A tryptophan, with two tyrosines nearby, stands out in the binding site of this target, a bacterial DUF4065 domain-containing protein. Its partner here is an 84-residue minibinder that meets it with a strand, two helices and several loops.

Target sequence: MHIVDILLLVIKSEPREELRGRTLLQKKIYFLSVLLKENFGFSAHYYGPYSSFVAEHLDGLVNYGVIKEVTESFTTALVERNTFGEIRRHTYSLTDDAAEIWEATQQKPEFQEWNEALQSINERKISQNFNMLSIAAKVHYIISWQGQSTIEEVKQIAEEYGWDVDEDDIENVLSFLKELGLVTTDESDDIPF

Starting binder: MKKIKVDNPEEYPPYKSKENRKRDLKIYKRLVKAIEKLQEEIGPDEVDERIFGKIHRIARQAKSLEEIDRNLREYLAEILGEEA

Structure prediction before any mutation:
């Protein structure tokens, strides 16, 4: 599976085949890359794990007319920035020019594996909350460098990155990470049977 | 306290360790400094997602911290219209 195939798959799998936000796209592909053990160059960025490789290919597909980008601008003085510091929101959908590429994507032998991994992400409600999915990515990113961490260590390291992640958020996203099989908790105080 | 373990840590991006995280953080701080300087110079709304992406690419593709510093300085000078 090439990054182009993965971009089409993620968008096609969204409700009404519309993906709302570059943040949501980035975080879904982050977890796909972790689950399928692919390297798309995710590393720390201003607002969490980010891949410029993903962003550049998305922009390429928009420029070639394969993906349609609809941009919504906010004009209120109290508008919050997205996780990339933007006051705009982007919605992505496939155009008619994507049809041949999408057909070829579905015929690839790896397609079923990637589709199943994406389904496991998407069936969880947190996957539609870009803020919580972003927190989940930040937490996983930190723990992945450590091998293991306490919640306090995760908070401390997040602070070093300027990422605001509180303990309740960590507890909430840990359920998601466990359900995906990405983390386990140390049960060292449990009594063996 | 509860410990959280990543499942199969050797199978995630290669060479993840506490030592390599220190290097990751050093690279990240240079990236953040470049973004914040540019935001100060031209305003936050003028530093768009493509500039964020370019700064990220420059910082992560360089072979040394010194090369990161040089390449980011050159890129910022180009954006700001400054020449040596």

All structures and effects described here come from computer prediction, and none has been measured. Each design is compared with the working design, the best so far, which is initially the starting binder.

Design 1 changes Arg21 to Ser and Arg60 to Tyr, and predicted affinity falls. Binder Arg21 lies against target Trp145 and forms a salt bridge with Glu160, while binder Arg60 hydrogen-bonds to target Ser43. Serine is probably too short to do the first job, but the variant cannot be placed reliably, and either replacement may be responsible.

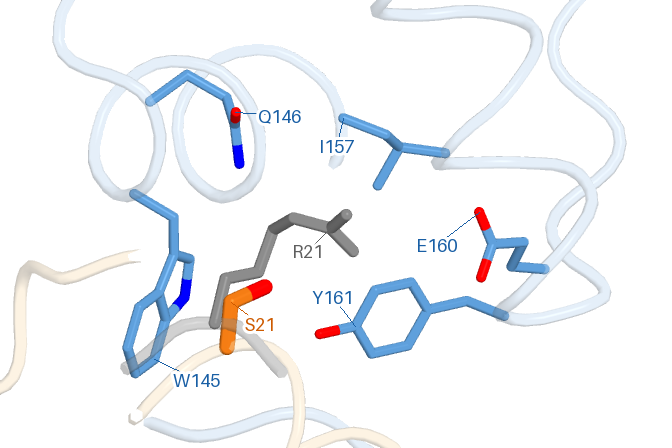
Binder Arg21 (gray) to Ser (orange), with target residues including Trp145 and Glu160 in blue. The close-ups each come from a single predicted structure, whose polar contacts are dashed; the description keeps to bonds found in a majority of the models.

Design 2, with Asp7 to Thr and Asp24 to Ile, is predicted to bind far more weakly. Its placement is uncertain. Binder Asp7 bonds to target Leu182 through its backbone, which threonine could also do. Binder Asp24 hydrogen-bonds to target Tyr141 and Tyr161, which an isoleucine side chain cannot, making this the likelier cause.

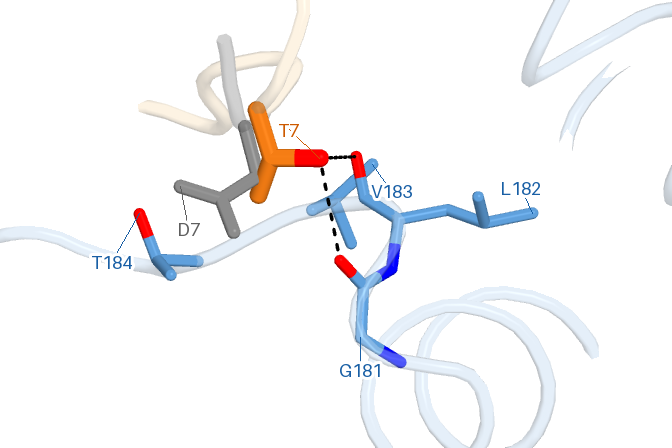
Asp7 to Thr, beside target Leu182, Val183 and Thr184.

In design 3, Ile4 to Leu, Ser17 to Ile and Gln39 to Leu are expected to reduce affinity. Binder Ile4 nestles among target Ile143, Ile151, Leu174 and Val183, whereas the other two positions only graze the target. Leucine's different branching may fit poorly, though there is no dependable model to confirm it.

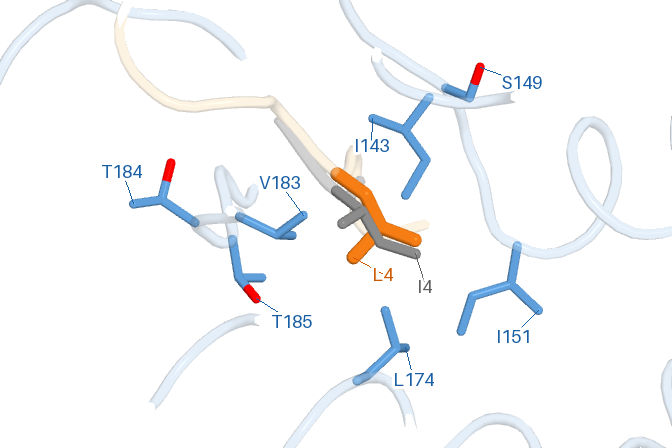
Ile4 to Leu, among target Ile143, Ile151, Leu174 and Val183.

Design 4 combines Asp7 to Leu, Tyr15 to Phe and Gln39 to Phe. Predicted affinity rises. Leu7 keeps the backbone bond and adds packing against target Leu182, Val183 and Thr184. Phe15 settles onto target Tyr141, Ser144 and Trp145, and Phe39 onto target Tyr46, where their predecessors hardly make contact. Burying more nonpolar surface plausibly explains the shared gain, and this becomes the working design.

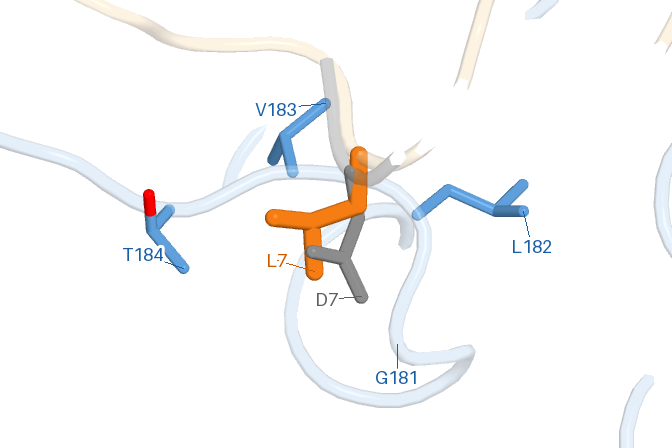
Asp7 to Leu, beside target Leu182, Val183 and Thr184.

With Arg21 to Glu and Phe52 to Leu in design 5, predicted affinity falls sharply. No trustworthy complex emerges. Phe52, on the binder's second helix, contacts target Tyr46, Tyr47 and Phe84, an aromatic cluster that may prefer a ring. Binder Glu21 might also be repelled by target Glu160.

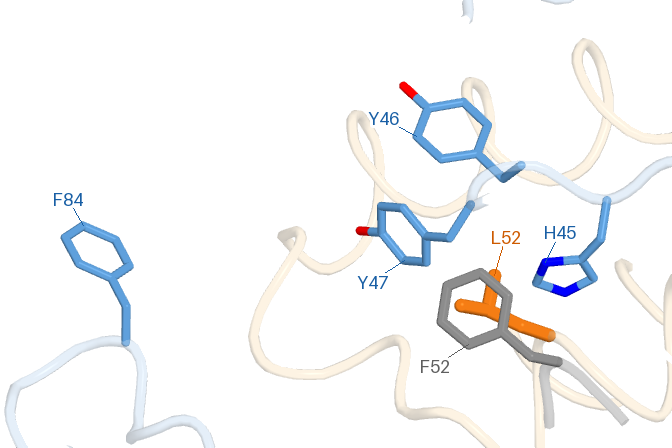
Phe52 to Leu, with target His45, Tyr46, Tyr47 and Phe84.

Design 6 carries Ile4 to Asn and Phe15 to Tyr and is predicted to bind much more weakly. Asn4 gains hydrogen bonds to target Ser149 and Thr185 but leaves Ile143 and Val183, and binder Tyr15 only brushes target Trp145. The new polar bonds apparently do not repay the lost packing.

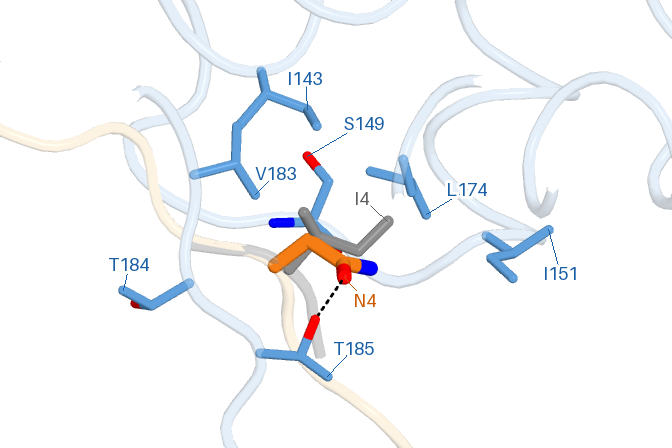
Ile4 to Asn, with target Ile143, Ser149, Val183 and Thr185.

Design 7 makes Lys2 to Tyr, Glu36 to Trp and Phe39 to Met, a set expected to reduce affinity greatly. Tyr2 touches target Ile151 but forfeits lysine's salt bridges to target Glu171 and Glu187. Binder Trp36 reaches target Tyr46 as binder Met39 lets go of it. Lost charge pairing could contribute, as could a lost hydrogen bond between binder His56 and target Ser52.

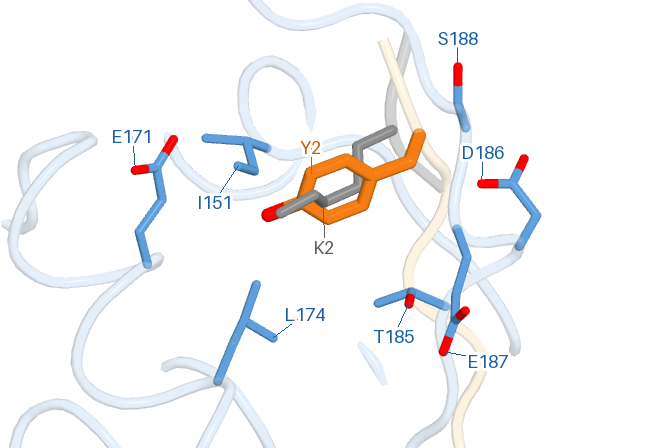
Lys2 to Tyr, near target Ile151, Glu171 and Glu187.

Design 8 brings Pro13 to Arg, Arg21 to Met and Leu25 to Arg, and predicted affinity falls. Met21 still rests on target Trp145, and binder Arg25 even gains a salt bridge to target Glu160. Binder position 13 loses its contact with target Asn39, and removing proline may loosen that loop, but the contacts give no clear explanation.

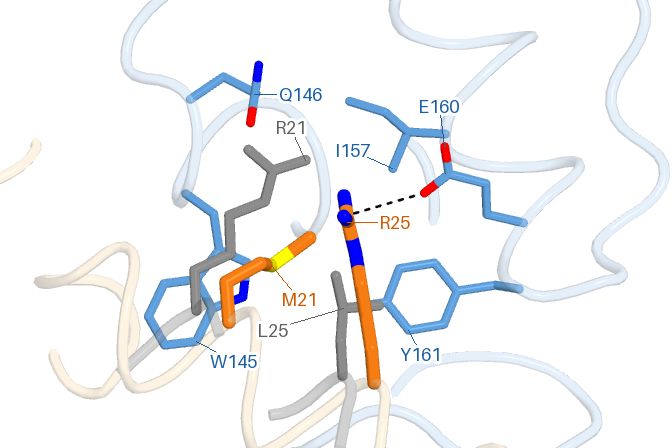
Arg21 to Met and Leu25 to Arg, facing target Trp145, Glu160 and Tyr161.

In design 9, Lys2 to Ser, Phe15 to Tyr and Val32 to Ala leave predicted affinity essentially unchanged, and they are not kept. The lysine's salt bridges and the phenylalanine's packing disappear, while Ala32 still meets target Tyr46. New contacts, from binder Leu7 to target Gly181 and binder Glu36 to target Tyr46, may compensate. This tolerance points to Asn4 as the larger problem in design 6, and suggests that lost salt bridges alone do not explain design 7.

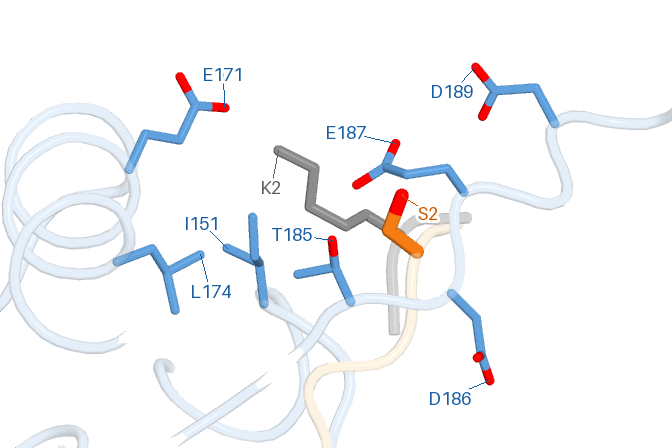
Lys2 to Ser, near target Glu171, Thr185 and Glu187.

Design 10 pairs Pro14 to Met with Asp24 to Val and is predicted to bind far more weakly. Both original residues lie against target Trp145, and the variant has no reliable placement. As in design 2, a nonpolar side chain cannot supply aspartate's bonds to target Tyr141 and Tyr161, although neither design tests that replacement alone.

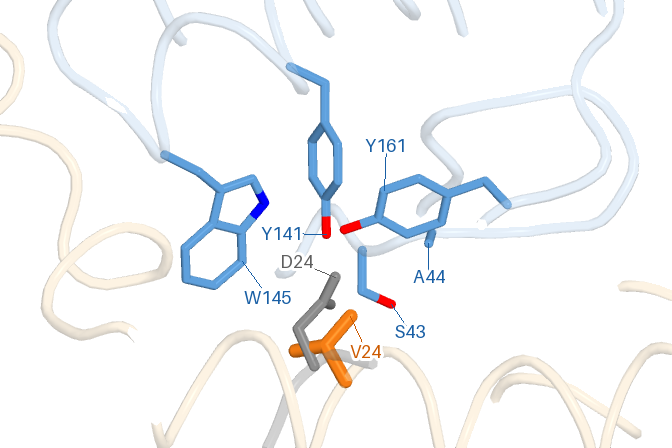
Asp24 to Val, with target Tyr141, Trp145 and Tyr161.

After Arg21 to Val and Ile35 to Leu in design 11, predicted affinity falls steeply. The new residues still touch target Trp145 and Tyr46, respectively, so local contacts do not explain the drop. Farther off, binder Glu49 leaves target Phe84 and binder His56 loses its bond to target Ser52, hinting that the second helix shifts.

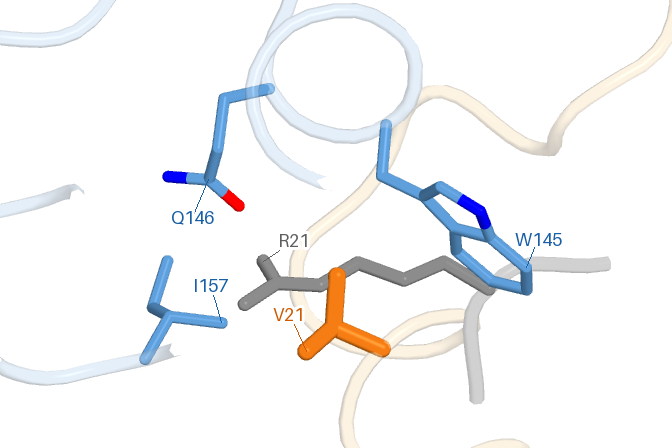
Arg21 to Val, beside target Trp145, Gln146 and Ile157.

Design 12 introduces Asp45 to Ala and Glu49 to His, which are expected to enhance affinity. Binder position 45 trades a salt bridge with target Arg81 for a backbone hydrogen bond to target Arg88. Binder His49 stays against target Arg22 without the former salt bridge, and no longer puts a negative charge beside target Glu86. Relief of that repulsion may help. Both replacements enter the working design.

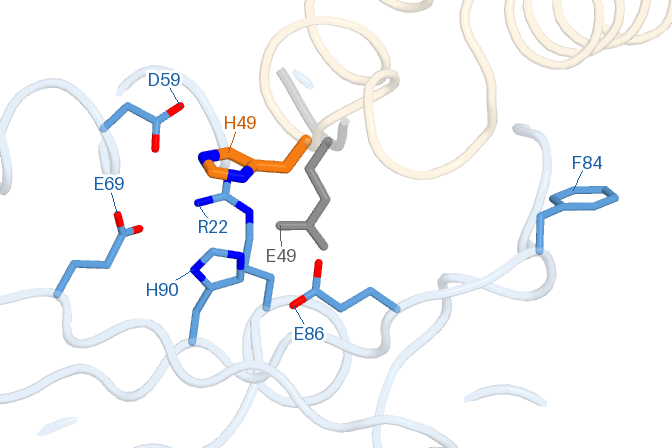
Glu49 to His, with target Arg22, Phe84 and Glu86.

Design 13, with Leu7 to Glu and Leu25 to Asp, is predicted to bind much more weakly. Leu7 covers target Leu182 through Thr184, and binder Leu25 leans on target Glu160 and Tyr161. The new arrangement is uncertain, but acids probably suit both patches poorly, especially next to a glutamate.

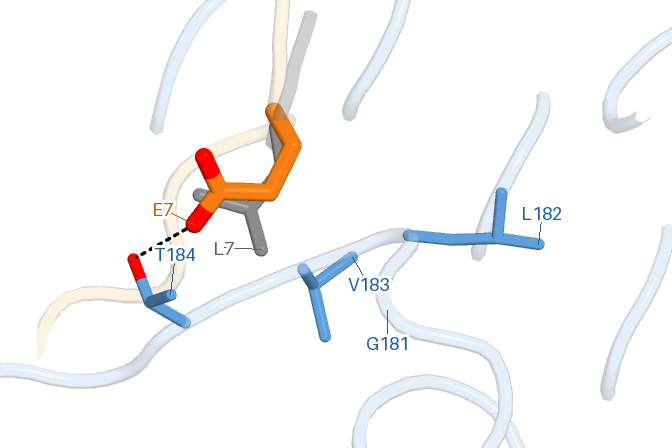
Leu7 to Glu, beside target Leu182, Val183 and Thr184.

Design 14 changes His49 to Ser and His56 to Tyr, and predicted affinity falls a long way. Ser49 hydrogen-bonds to target Arg22. Binder Tyr56 reaches the backbone of target Gly41 but gives up histidine's bonds to target Ser43 and Ser52, so the larger ring may disturb a closely fitted polar network.

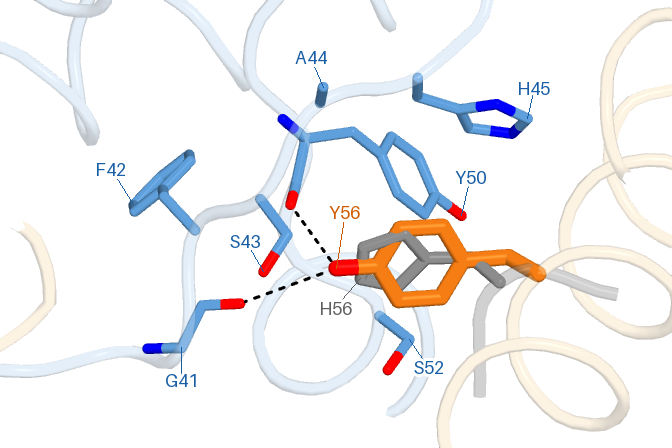
His56 to Tyr, with target Gly41, Ser43, Tyr50 and Ser52.

In design 15, Ile4 to Leu and Tyr12 to Met are expected to reduce affinity substantially. The binder again cannot be confidently positioned with leucine at position 4. It also loses the Tyr12 ring that rests on target Val34 and His140, so either change could matter.

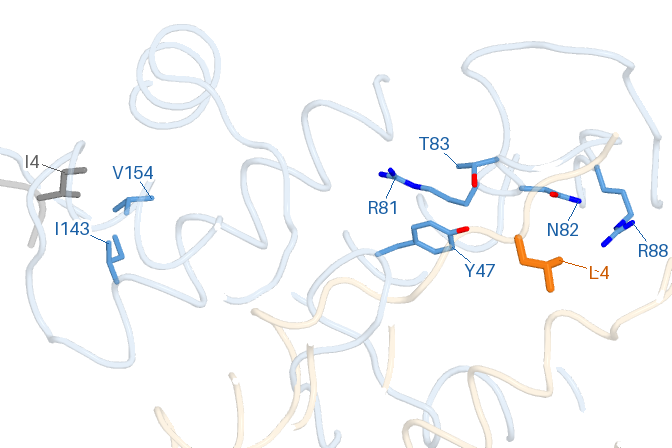
Ile4 to Leu, with the variant laid onto the earlier design's pose and target residues including Tyr47, Ile143 and Val154 drawn.

Design 16 has Lys3 to Phe and Val6 to Ile and is predicted to bind more tightly. These strand positions keep their backbone bonds to target Asp186 and Gly147. Phe3 adds contact with target Thr150, while binder Ile6 stays on target Ile143 and shifts its other packing from Ser144 to Gly147. The larger nonpolar groups may seat the strand better, and both join the working design.

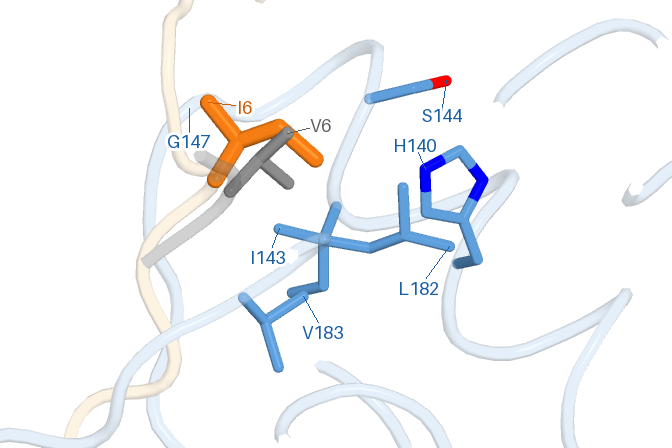
Val6 to Ile, beside target Ile143, Ser144 and Gly147.

With Val32 to Phe and Glu36 to Trp in design 17, predicted affinity falls sharply. Phe32 keeps contact with target Tyr46, but binder Trp36 largely loses it, and binder His56 again drops its bond to target Ser52. Two bulky rings one helical turn apart may crowd this face.

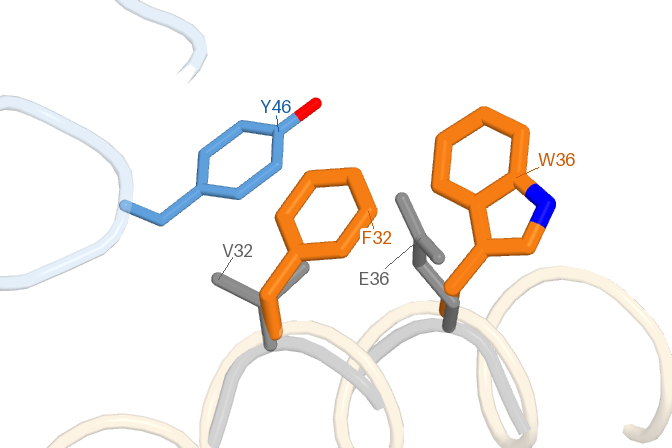
Val32 to Phe and Glu36 to Trp, around target Tyr46.

The best overall is design 16, which is predicted to bind far more tightly than the starting binder. It carries Phe3, Ile6, Leu7, Phe15, Phe39, Ala45 and His49.

Final sequence: MKFIKILNPEEYPPFKSKENRKRDLKIYKRLVKAIEKLFEEIGPAEVDHRIFGKIHRIARQAKSLEEIDRNLREYLAEILGEEA

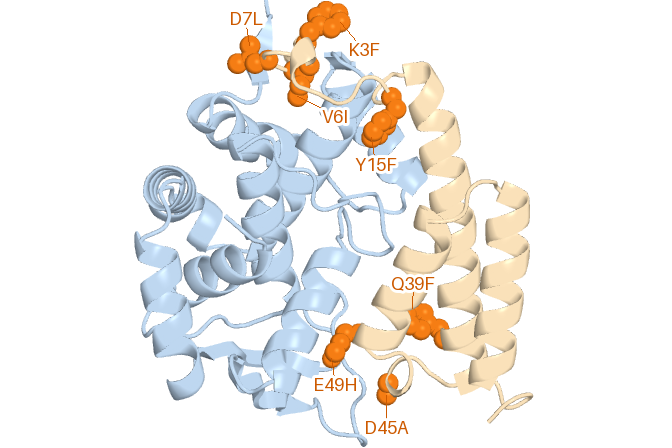
The final complex, with the target pale blue, the binder pale orange and side chains that differ from the start as orange spheres.

Because the replacements come in groups, preferences at single positions remain inferences. The predictions favor a binder strand held by backbone hydrogen bonds and nonpolar side chains: Ile4 in the hydrophobic pocket, with Phe3, Ile6 and the adjoining Leu7. Around target Trp145 they favor binder Phe15, a long Arg21, a nonpolar Leu25, and Asp24 to bond with the two target tyrosines. Target Tyr46 suits binder Val32, Ile35, Phe39 and Phe52. Binder His56 serves the target's serines, and Ala45 with His49 is preferred over two acids.

The predictions argue against leucine or asparagine at binder position 4, acids at 7 and 25, nonpolar residues at 24, tryptophan at 36 and tyrosine at 56. Overall, they favor adding well-fitted nonpolar contact while preserving the hydrogen bonds of binder Asp24 and His56.